# Reading a Kinase Surface, One Mutation at a Time

## The target and its site

Our target was a kinase from Chroococcales, an order of cyanobacteria, and the sequence shown may be only one domain of it. Kinases transfer phosphate groups, usually from ATP.

Target sequence: MSLICHILIGCPSSGKSTVAEEITKLYPNCRIVSTDKIREKLFGDEDIQEDWELIEAEVLSQIQNHLEAGKSIIYDATNAKRHWRMDFLQELQQYKNVQWIGWYLKTPLEICQQWNKNRKRQVPDTVIEELYNSLAEFPPIAAEGFAAVYEIPYRQGKLDITKISLKTIKA

The binder was a 78-residue helical miniprotein, and this was the first reference.

Starting binder: SLFIAALAPTVYAIYNLLMHSELSDGDIEIIIGVTEFLIEEVKDSKDEEIKQYADLAKDLLKYAKKKLKEQKANNKQQ

The predicted pose of the binder on its target:
Amino acid sequence: MSLICHILIGCPSSGKSTVAEEITKLYPNCRIVSTDKIREKLFGDEDIQEDWELIEAEVLSQIQNHLEAGKSIIYDATNAKRHWRMDFLQELQQYKNVQWIGWYLKTPLEICQQWNKNRKRQVPDTVIEELYNSLAEFPPIAAEGFAAVYEIPYRQGKLDITKISLKTIKA
Amino acid sequence: SLFIAALAPTVYAIYNLLMHSELSDGDIEIIIGVTEFLIEEVKDSKDEEIKQYADLAKDLLKYAKKKLKEQKANNKQQ
Repeated sequence: MSLICHILIGCPSSGKSTVAEEITKLYPNCRIVSTDKIREKLFGDEDIQEDWELIEAEVLSQIQNHLEAGKSIIYDATNAKRHWRMDFLQELQQYKNVQWIGWYLKTPLEICQQWNKNRKRQVPDTVIEELYNSLAEFPPIAAEGFAAVYEIPYRQGKLDITKISLKTIKA
Repeated sequence: SLFIAALAPTVYAIYNLLMHSELSDGDIEIIIGVTEFLIEEVKDSKDEEIKQYADLAKDLLKYAKKKLKEQKANNKQQ
């Protein structure tokens, strides 16, 4: 009884929520665990650095509860640094019936910064650039602990999400 | 082969030592040597899985060299 779980990988404002929603439409057994929603729930404000330990604990608690209930996971966070991805996957290795697919959103930096201007709580452009550059230097690869890593290309002004169903069937 | 079967656990052990342990300068120097050895041993492999672990090891080597340089600079200020 294997669960196929999903990690979204992209800089702030890269379109992760759109991809997460598409996956839930295709696979109704999935539950979204979002760092932004958890931060909003716990604090009402996104002053992130000093509170990460509480956010991480709630993230892991929600994931564990869903997995134990037989639900798959969509982890909605930037996951922009390789060590963030590897530590997350190692923390969850105890769930041997779970496989993780990484979804690398290829939204260009300038588009992430443009879309960020439309958000309620905006991330500084320099932070977006820092995380984008981390992904460019250390792109996700399967050896980090994923069963597979797939790219979602940016084409003609949007993410090309038409390939999601074809990729997730092969997982 | 047994060496290939040990590659992934060895790369993960190096990762965990570098990211989650307190290491002396000498410890980091040993890790650099082991990591360089692993990269050399698999450099000509055509196996895609082995190539991905080699790529991860190359990134860990870069990190380890940076860590050693920074740590030596800090110790010098004692």

The site had two parts. One was a helical face carrying the target's R82, H83, M86, D87 and Q90. The other ran from F138 through I141, A142, A143 and E144 to G145, partly loop and partly helix. It was a mixed surface, with greasy patches at M86 and I141, charges at R82, D87 and E144, and exposed backbone at H83, A142 and A143.

The binder met it with two helices. Helix 1 brought Y12, Y15, N16 and H20, mostly to the helical face. Helix 3 brought Q52, Y53, L56, D59 and K62, mostly to the second stretch and to R82.

Everything here, structures and outcomes alike, was computed, and no experiment has yet tested any of it. Each mutant was compared with the reference, the best design up to that point.

## Around M86 and the A142–A143 backbone

We began on helix 1 with Y12F, joined by D27E on helix 2. This mutant ranked higher than the starting design and became the reference. Y12 had packed on the target's M86, and its side chain had H-bonded to the backbone of A143. F12 gave up that H-bond, stayed on M86 and also packed on E144. Residue 27 had no steady target contact before or after. The aromatic ring may have mattered more here than the hydroxyl, though the two mutations came together and the gain can't be assigned to either.

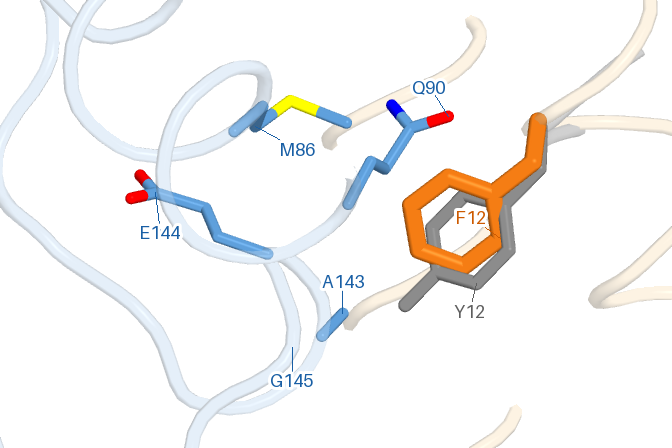
Close-up of Y12F near the target's M86, Q90, A143, E144 and G145, with the old side chain in gray, the new one in orange and the target's residues in blue. In every panel, a dashed line is a polar contact in that particular model; a bond that most other predictions lack is treated as absent in the text.

Over on helix 3, the mutant Q52V/Y53N changed two neighbors at once. It ranked far lower, and the reference stayed. In the reference, Q52 packed on the target's I141 while its side chain H-bonded to the backbone of A142 and A143, and Y53 packed on A143. The mutant's modeled placement was too uncertain to say what replaced those contacts. One likely factor is that valine has no polar group with which to H-bond to the backbone, but the pair doesn't tell us which mutation did more harm.

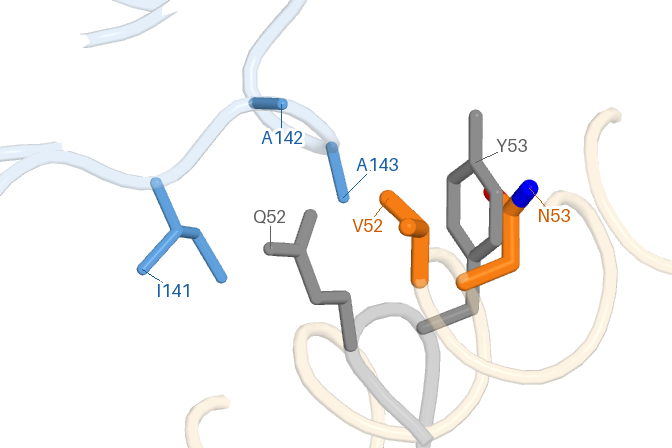
Close-up of Q52V/Y53N near the target's I141, A142 and A143.

One residue along sat A54, and here the mutation was A54L, on its own. This mutant scored far below the reference, which was kept. Neither the alanine nor the leucine had a steady contact with the target, so the interface doesn't explain the drop. Perhaps the larger side chain disturbed the way the binder's own helices fit together.

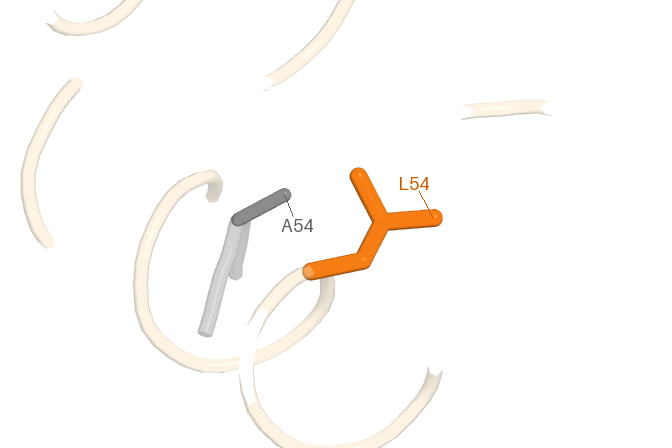
Close-up of A54L, with no target residue close enough to be drawn.

## The H83–Q90 face and the E137 edge

Back on helix 1, the next mutant was Y15F/I30E. It fell far below the reference, so neither mutation was carried forward. Y15 had done several jobs at once: it packed on the target's H83 and M86, and its side chain H-bonded to D87 and to the backbone of H83. F15 still packed on H83 and M86, and touched D87 and Q90 as well, but both H-bonds were gone. Residue 30, on helix 2, had no steady target contact in either form. Losing the hydroxyl is a plausible reason for the drop, yet I30E also put a charge where there had been a greasy side chain, and this mutant can't separate the two.

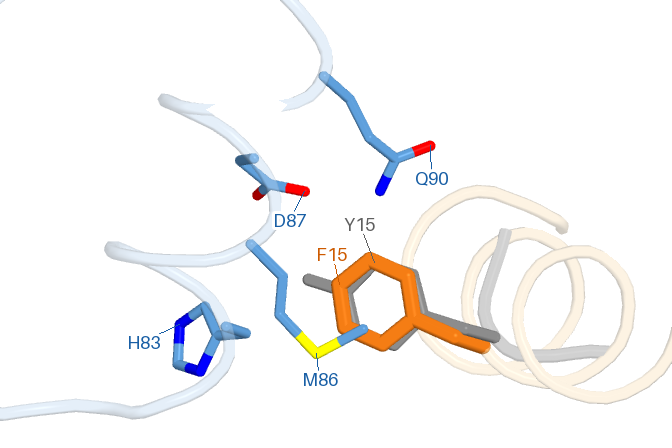
Close-up of Y15F near the target's H83, M86, D87 and Q90.

Then came Y53F/L56A, both on helix 3. The mutant ranked far lower, and the reference was unchanged. Before the mutations, Y53 packed on the target's A143, and L56 lay against R82 and M86. No trustworthy arrangement emerged for the mutant, so its new contacts can't be read. Alanine is much smaller than leucine and would have offered less surface to R82 and M86, which may account for part of the loss. How much Y53F added is unknown.

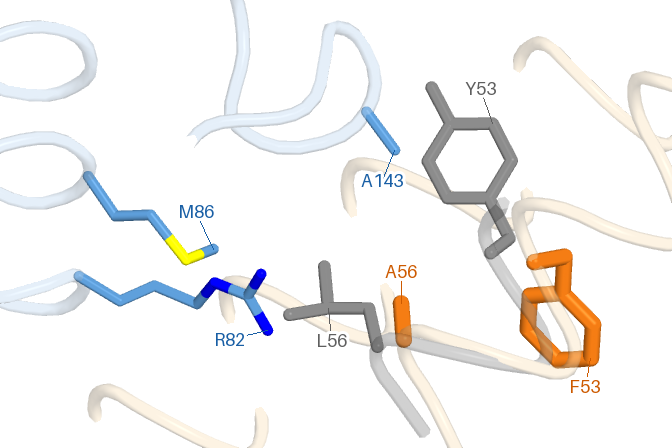
Close-up of Y53F/L56A, laid onto the earlier design's pose, near the target's R82, M86 and A143.

The following mutant, F12M/K62R, paired one mutation on each helix. It scored below the reference, by a clear but not drastic margin, and was set aside. M12 kept the packing on the target's M86 but lost E144. K62 had formed a salt bridge with the target's E137, whereas R62 made only slight contact with E137 and F138. That's a reminder that keeping the positive charge doesn't guarantee keeping the salt bridge. Contacts thinned at both positions, so the blame can't be divided.

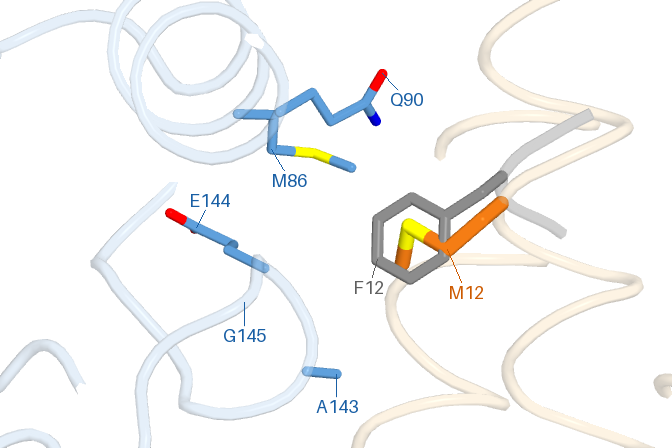
Close-up of F12M near the target's M86, Q90, A143, E144 and G145.

## The I141 patch and its neighbors

Now a triple mutant: G26E/D55I/Q77N. It ranked higher, and all three mutations went into the new reference. D55 had made no steady contact with the target, while I55 packed on I141. Its neighbor L56 gained contact with I141 too, although M19 lost its packing on H83. Residues 26 and 77 touched nothing on the target before or after. A greasy side chain suits a greasy partner better than a charged one does, so D55I is the easiest of the three to connect to the gain, but that remains an inference, because they weren't tested apart.

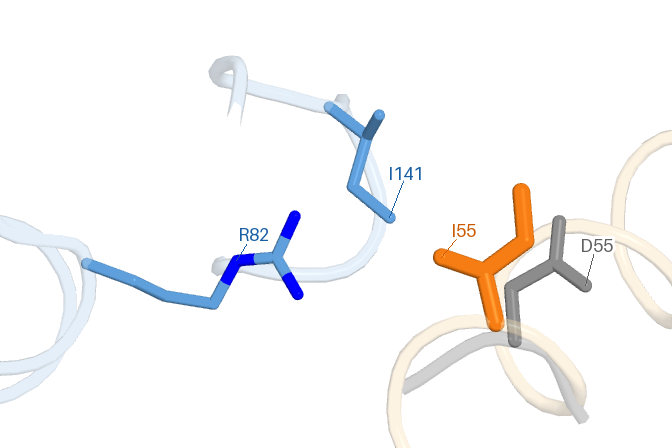
Close-up of D55I near the target's R82 and I141.

Position 12 came up again with F12Y, alone this time. The mutant scored level with the reference, so F12 stayed. Y12 remained on the target's M86 and regained the side-chain H-bond to the backbone of A143, while the packing on E144 disappeared. The two sets of contacts seem to have been worth about the same. This also bears on the first mutant, since it gives us no reason to credit phenylalanine by itself for that improvement.

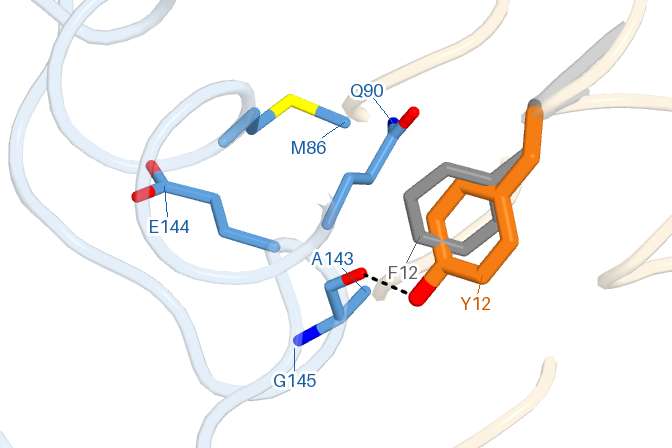
Close-up of F12Y near the target's M86, Q90, A143, E144 and G145.

On helix 3, the mutant I55K/D59N changed two residues one helical turn apart. It ranked far below the reference and was dropped. K55 made only a weak contact with the target's I141, and L56 lost its packing there as well. At position 59, the aspartate had held a salt bridge with R82 and packed on F138. N59 kept the packing and an H-bond to R82, but asparagine carries no charge, so the salt bridge was gone. Either change could have hurt, and they weren't separated.

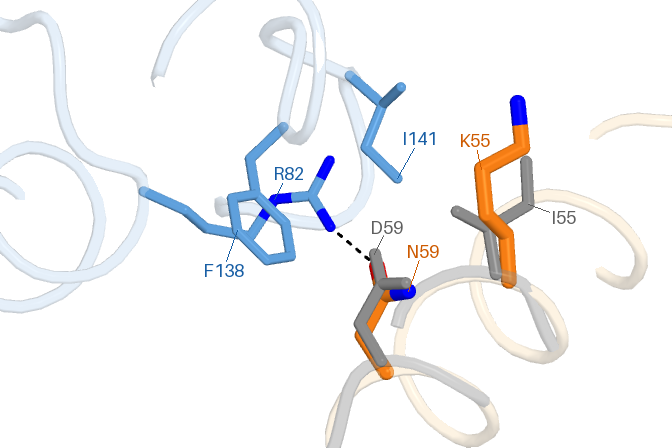
Close-up of I55K/D59N near the target's R82, F138 and I141.

## Helix 1's early turns and the A143 contacts

Near the start of helix 1 we came to P9I. This single mutant ranked higher and became the reference. Neither proline nor isoleucine had a steady target contact, and the only change at the interface was that F12 now also packed on the target's Q90. That is a thin explanation for the result. Proline fits poorly within most helices, so isoleucine may have let helix 1 settle better, but the contacts can't confirm it.

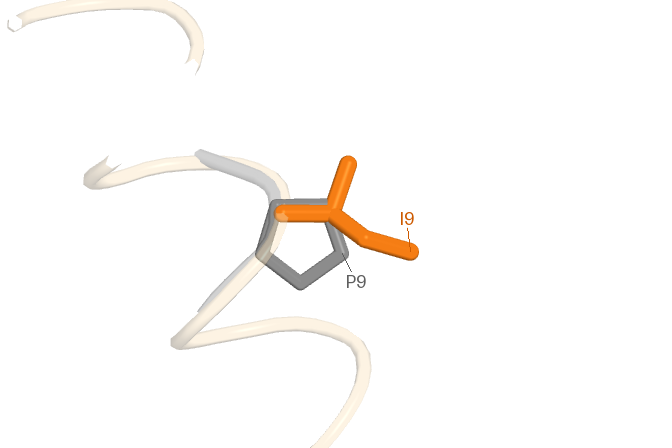
Close-up of P9I, with no target residue close enough to be drawn.

Q52V then returned without its earlier companion. The mutant scored below the reference, though not drastically, and Q52 was kept. V52 still packed on the target's I141 and touched A143 as well, but the side-chain H-bonds to the backbone of A142 and A143 were lost. F12 picked up contact with A143, while L56 let go of I141. Packing was largely preserved, so the missing H-bonds are the likeliest cause.

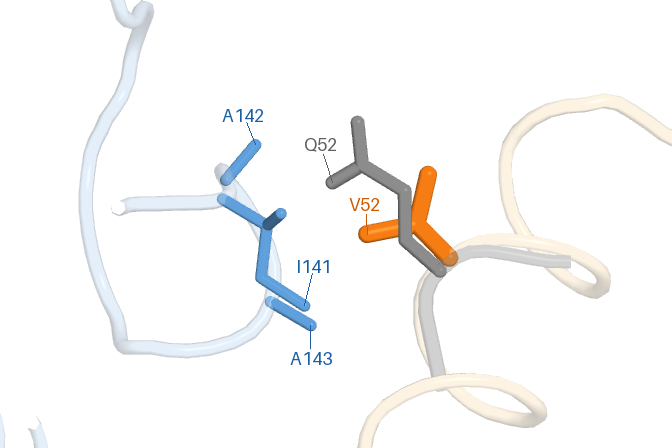
Close-up of Q52V near the target's I141, A142 and A143.

Next door, the mutation was Y53V. This mutant, too, ranked lower than the reference, which held. Y53 had packed on the target's A143, and V53 made only marginal contact with it. Valine is smaller and has no ring, so it probably reached less of that surface.

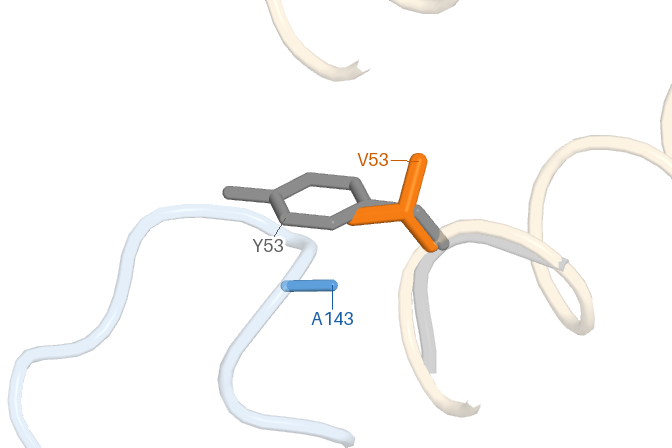
Close-up of Y53V near the target's A143.

The mutant Y15H/N16L/Q52Y altered three contact residues across both helices. It landed far below the reference, and none of the three was kept. The reference had Y15 on H83, M86 and D87, N16 H-bonded to the target's Q90, and Q52 against I141 and the A142–A143 backbone. The mutant gave no dependable picture of its own contacts. A leucine side chain can't H-bond to Q90, which may be part of the story, but the three mutations can't be ranked against one another.

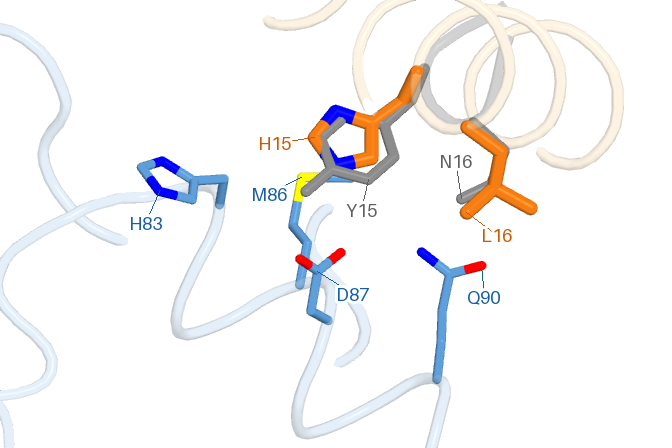
Close-up of Y15H/N16L, laid onto the earlier design's pose, near the target's H83, M86, D87 and Q90.

## Both helices against R82, D87 and A143

Another triple followed: F12R/H20Y/D59F. Its rank was far lower, and the reference remained. R12 H-bonded to the target's Q90 and, through its side chain, to the backbone of E144, but no longer packed on M86. Y20 kept the H-bond to D87 that H20 had made. F59 packed on R82 and F138 without the salt bridge, and Y15 lost its packing on H83. New polar contacts evidently didn't make up for what went missing. Removing the negative charge facing R82 may have contributed, though this combination can't prove it.

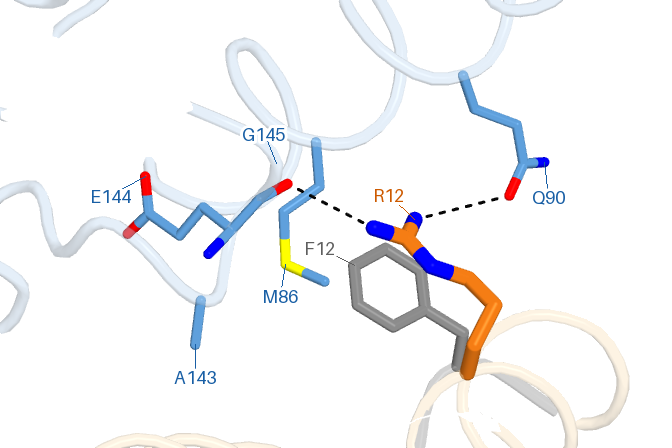
Close-up of F12R near the target's M86, Q90, A143, E144 and G145.

Position 53 was changed once more, to threonine, as the single mutation Y53T. The mutant scored below the reference, and tyrosine stayed. T53 had only a faint contact with the target's A143. Like valine, threonine is small and has no ring, so the same loss of packing surface probably applies.

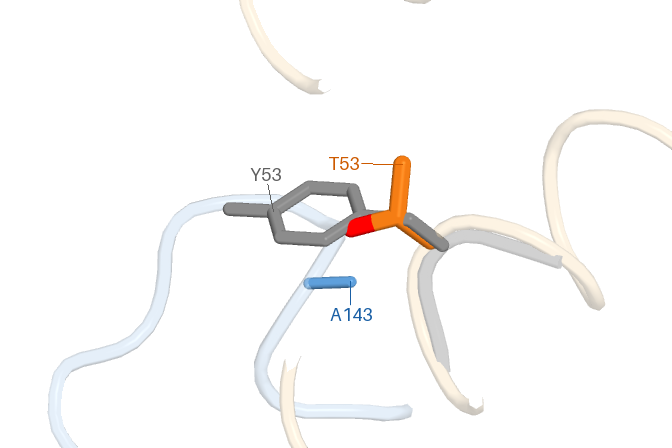
Close-up of Y53T near the target's A143.

The mutant H20L/Q52M/L56Y again spanned both helices. It ranked far lower and left the reference as it was. Until then H20 had H-bonded to the target's D87, Q52 had held I141 and the A142–A143 backbone, and L56 had packed on R82, I141, A143 and E144. The model of the mutant was too unsettled to show what took their place. Neither leucine at 20 nor methionine at 52 could restore the side-chain H-bonds, a plausible handicap, but the share due to each mutation is unknown.

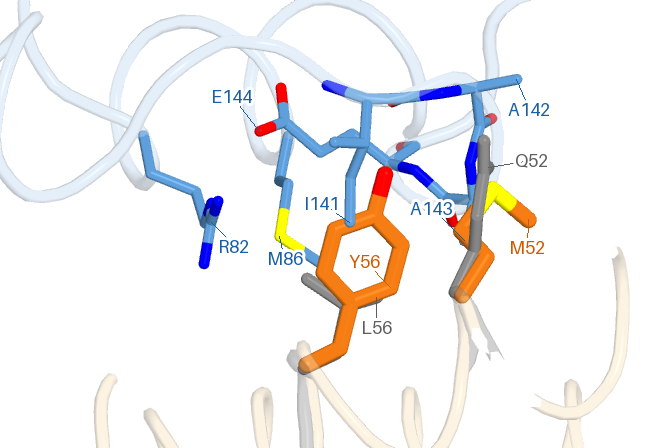
Close-up of Q52M/L56Y, laid onto the earlier design's pose, near the target's R82, M86, I141, A142, A143 and E144.

Finally in this region, Y15M changed the central tyrosine alone. This mutant scored far below the reference and was not kept. M15 still packed on the target's M86, but the packing on H83 and the H-bonds to D87 and the H83 backbone were all lost. M19 moved into contact with H83, without rescuing the result. Methionine is greasy but can't replace tyrosine's hydroxyl, which probably explains much of the drop.

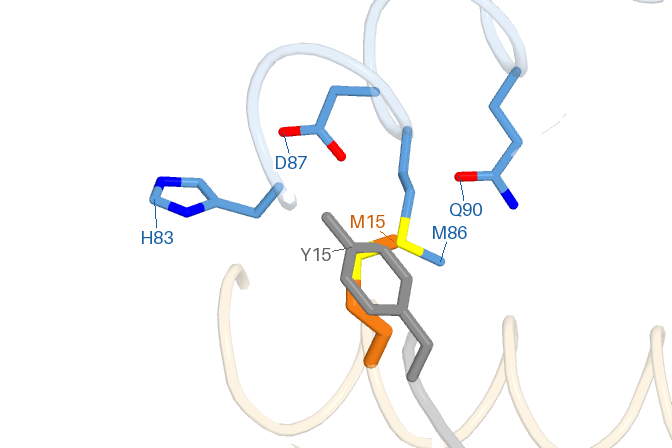
Close-up of Y15M near the target's H83, M86, D87 and Q90.

That completed the series. The overall best was the reference set by P9I, which also carried Y12F, G26E, D27E, D55I and Q77N. It ranked far higher than the starting design.

Final binder: SLFIAALAITVFAIYNLLMHSELSDEEIEIIIGVTEFLIEEVKDSKDEEIKQYAILAKDLLKYAKKKLKEQKANNKNQ

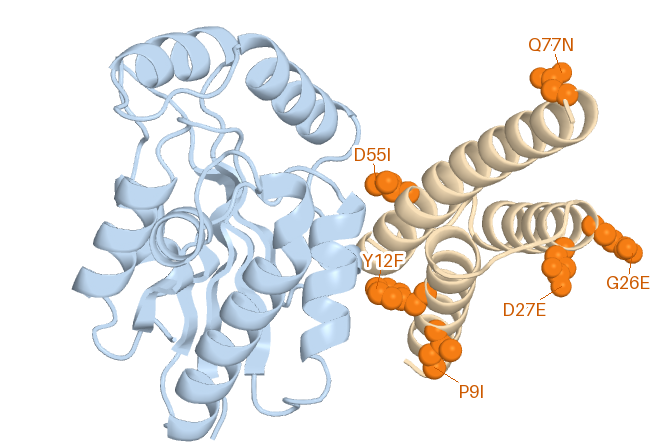
The whole final complex, with the target in pale blue, the binder in pale orange and the side chains that differ from the start as orange spheres.

## What this target wants from a binder

On helix 1, the predictions favored an aromatic residue at 12 to cover the target's M86, with phenylalanine and tyrosine about equal. Methionine and arginine appeared there only in lower-ranked combinations. Position 15 called for tyrosine, which joined packing on H83 and M86 to H-bonds with D87 and the H83 backbone. Methionine alone cost a great deal, and phenylalanine and histidine did poorly in company. N16 and H20 supplied H-bonds to Q90 and D87, but they were changed only alongside other residues, so their own worth is less certain.

On helix 3, glutamine suited position 52, where it could pack on I141 and H-bond to the A142–A143 backbone. Valine alone ranked lower. Tyrosine suited 53, since valine and threonine each lost packing on A143. Greasy residues at 55 and 56 matched I141, and an acidic one at 59 matched R82, though the evidence for these three came from combined mutations.

Away from the contacts, the predictions favored a small residue at 54 and isoleucine over proline at 9. What they advised against was trading away backbone H-bonds for packing alone, shrinking the side chain over A143, or putting a charge against I141.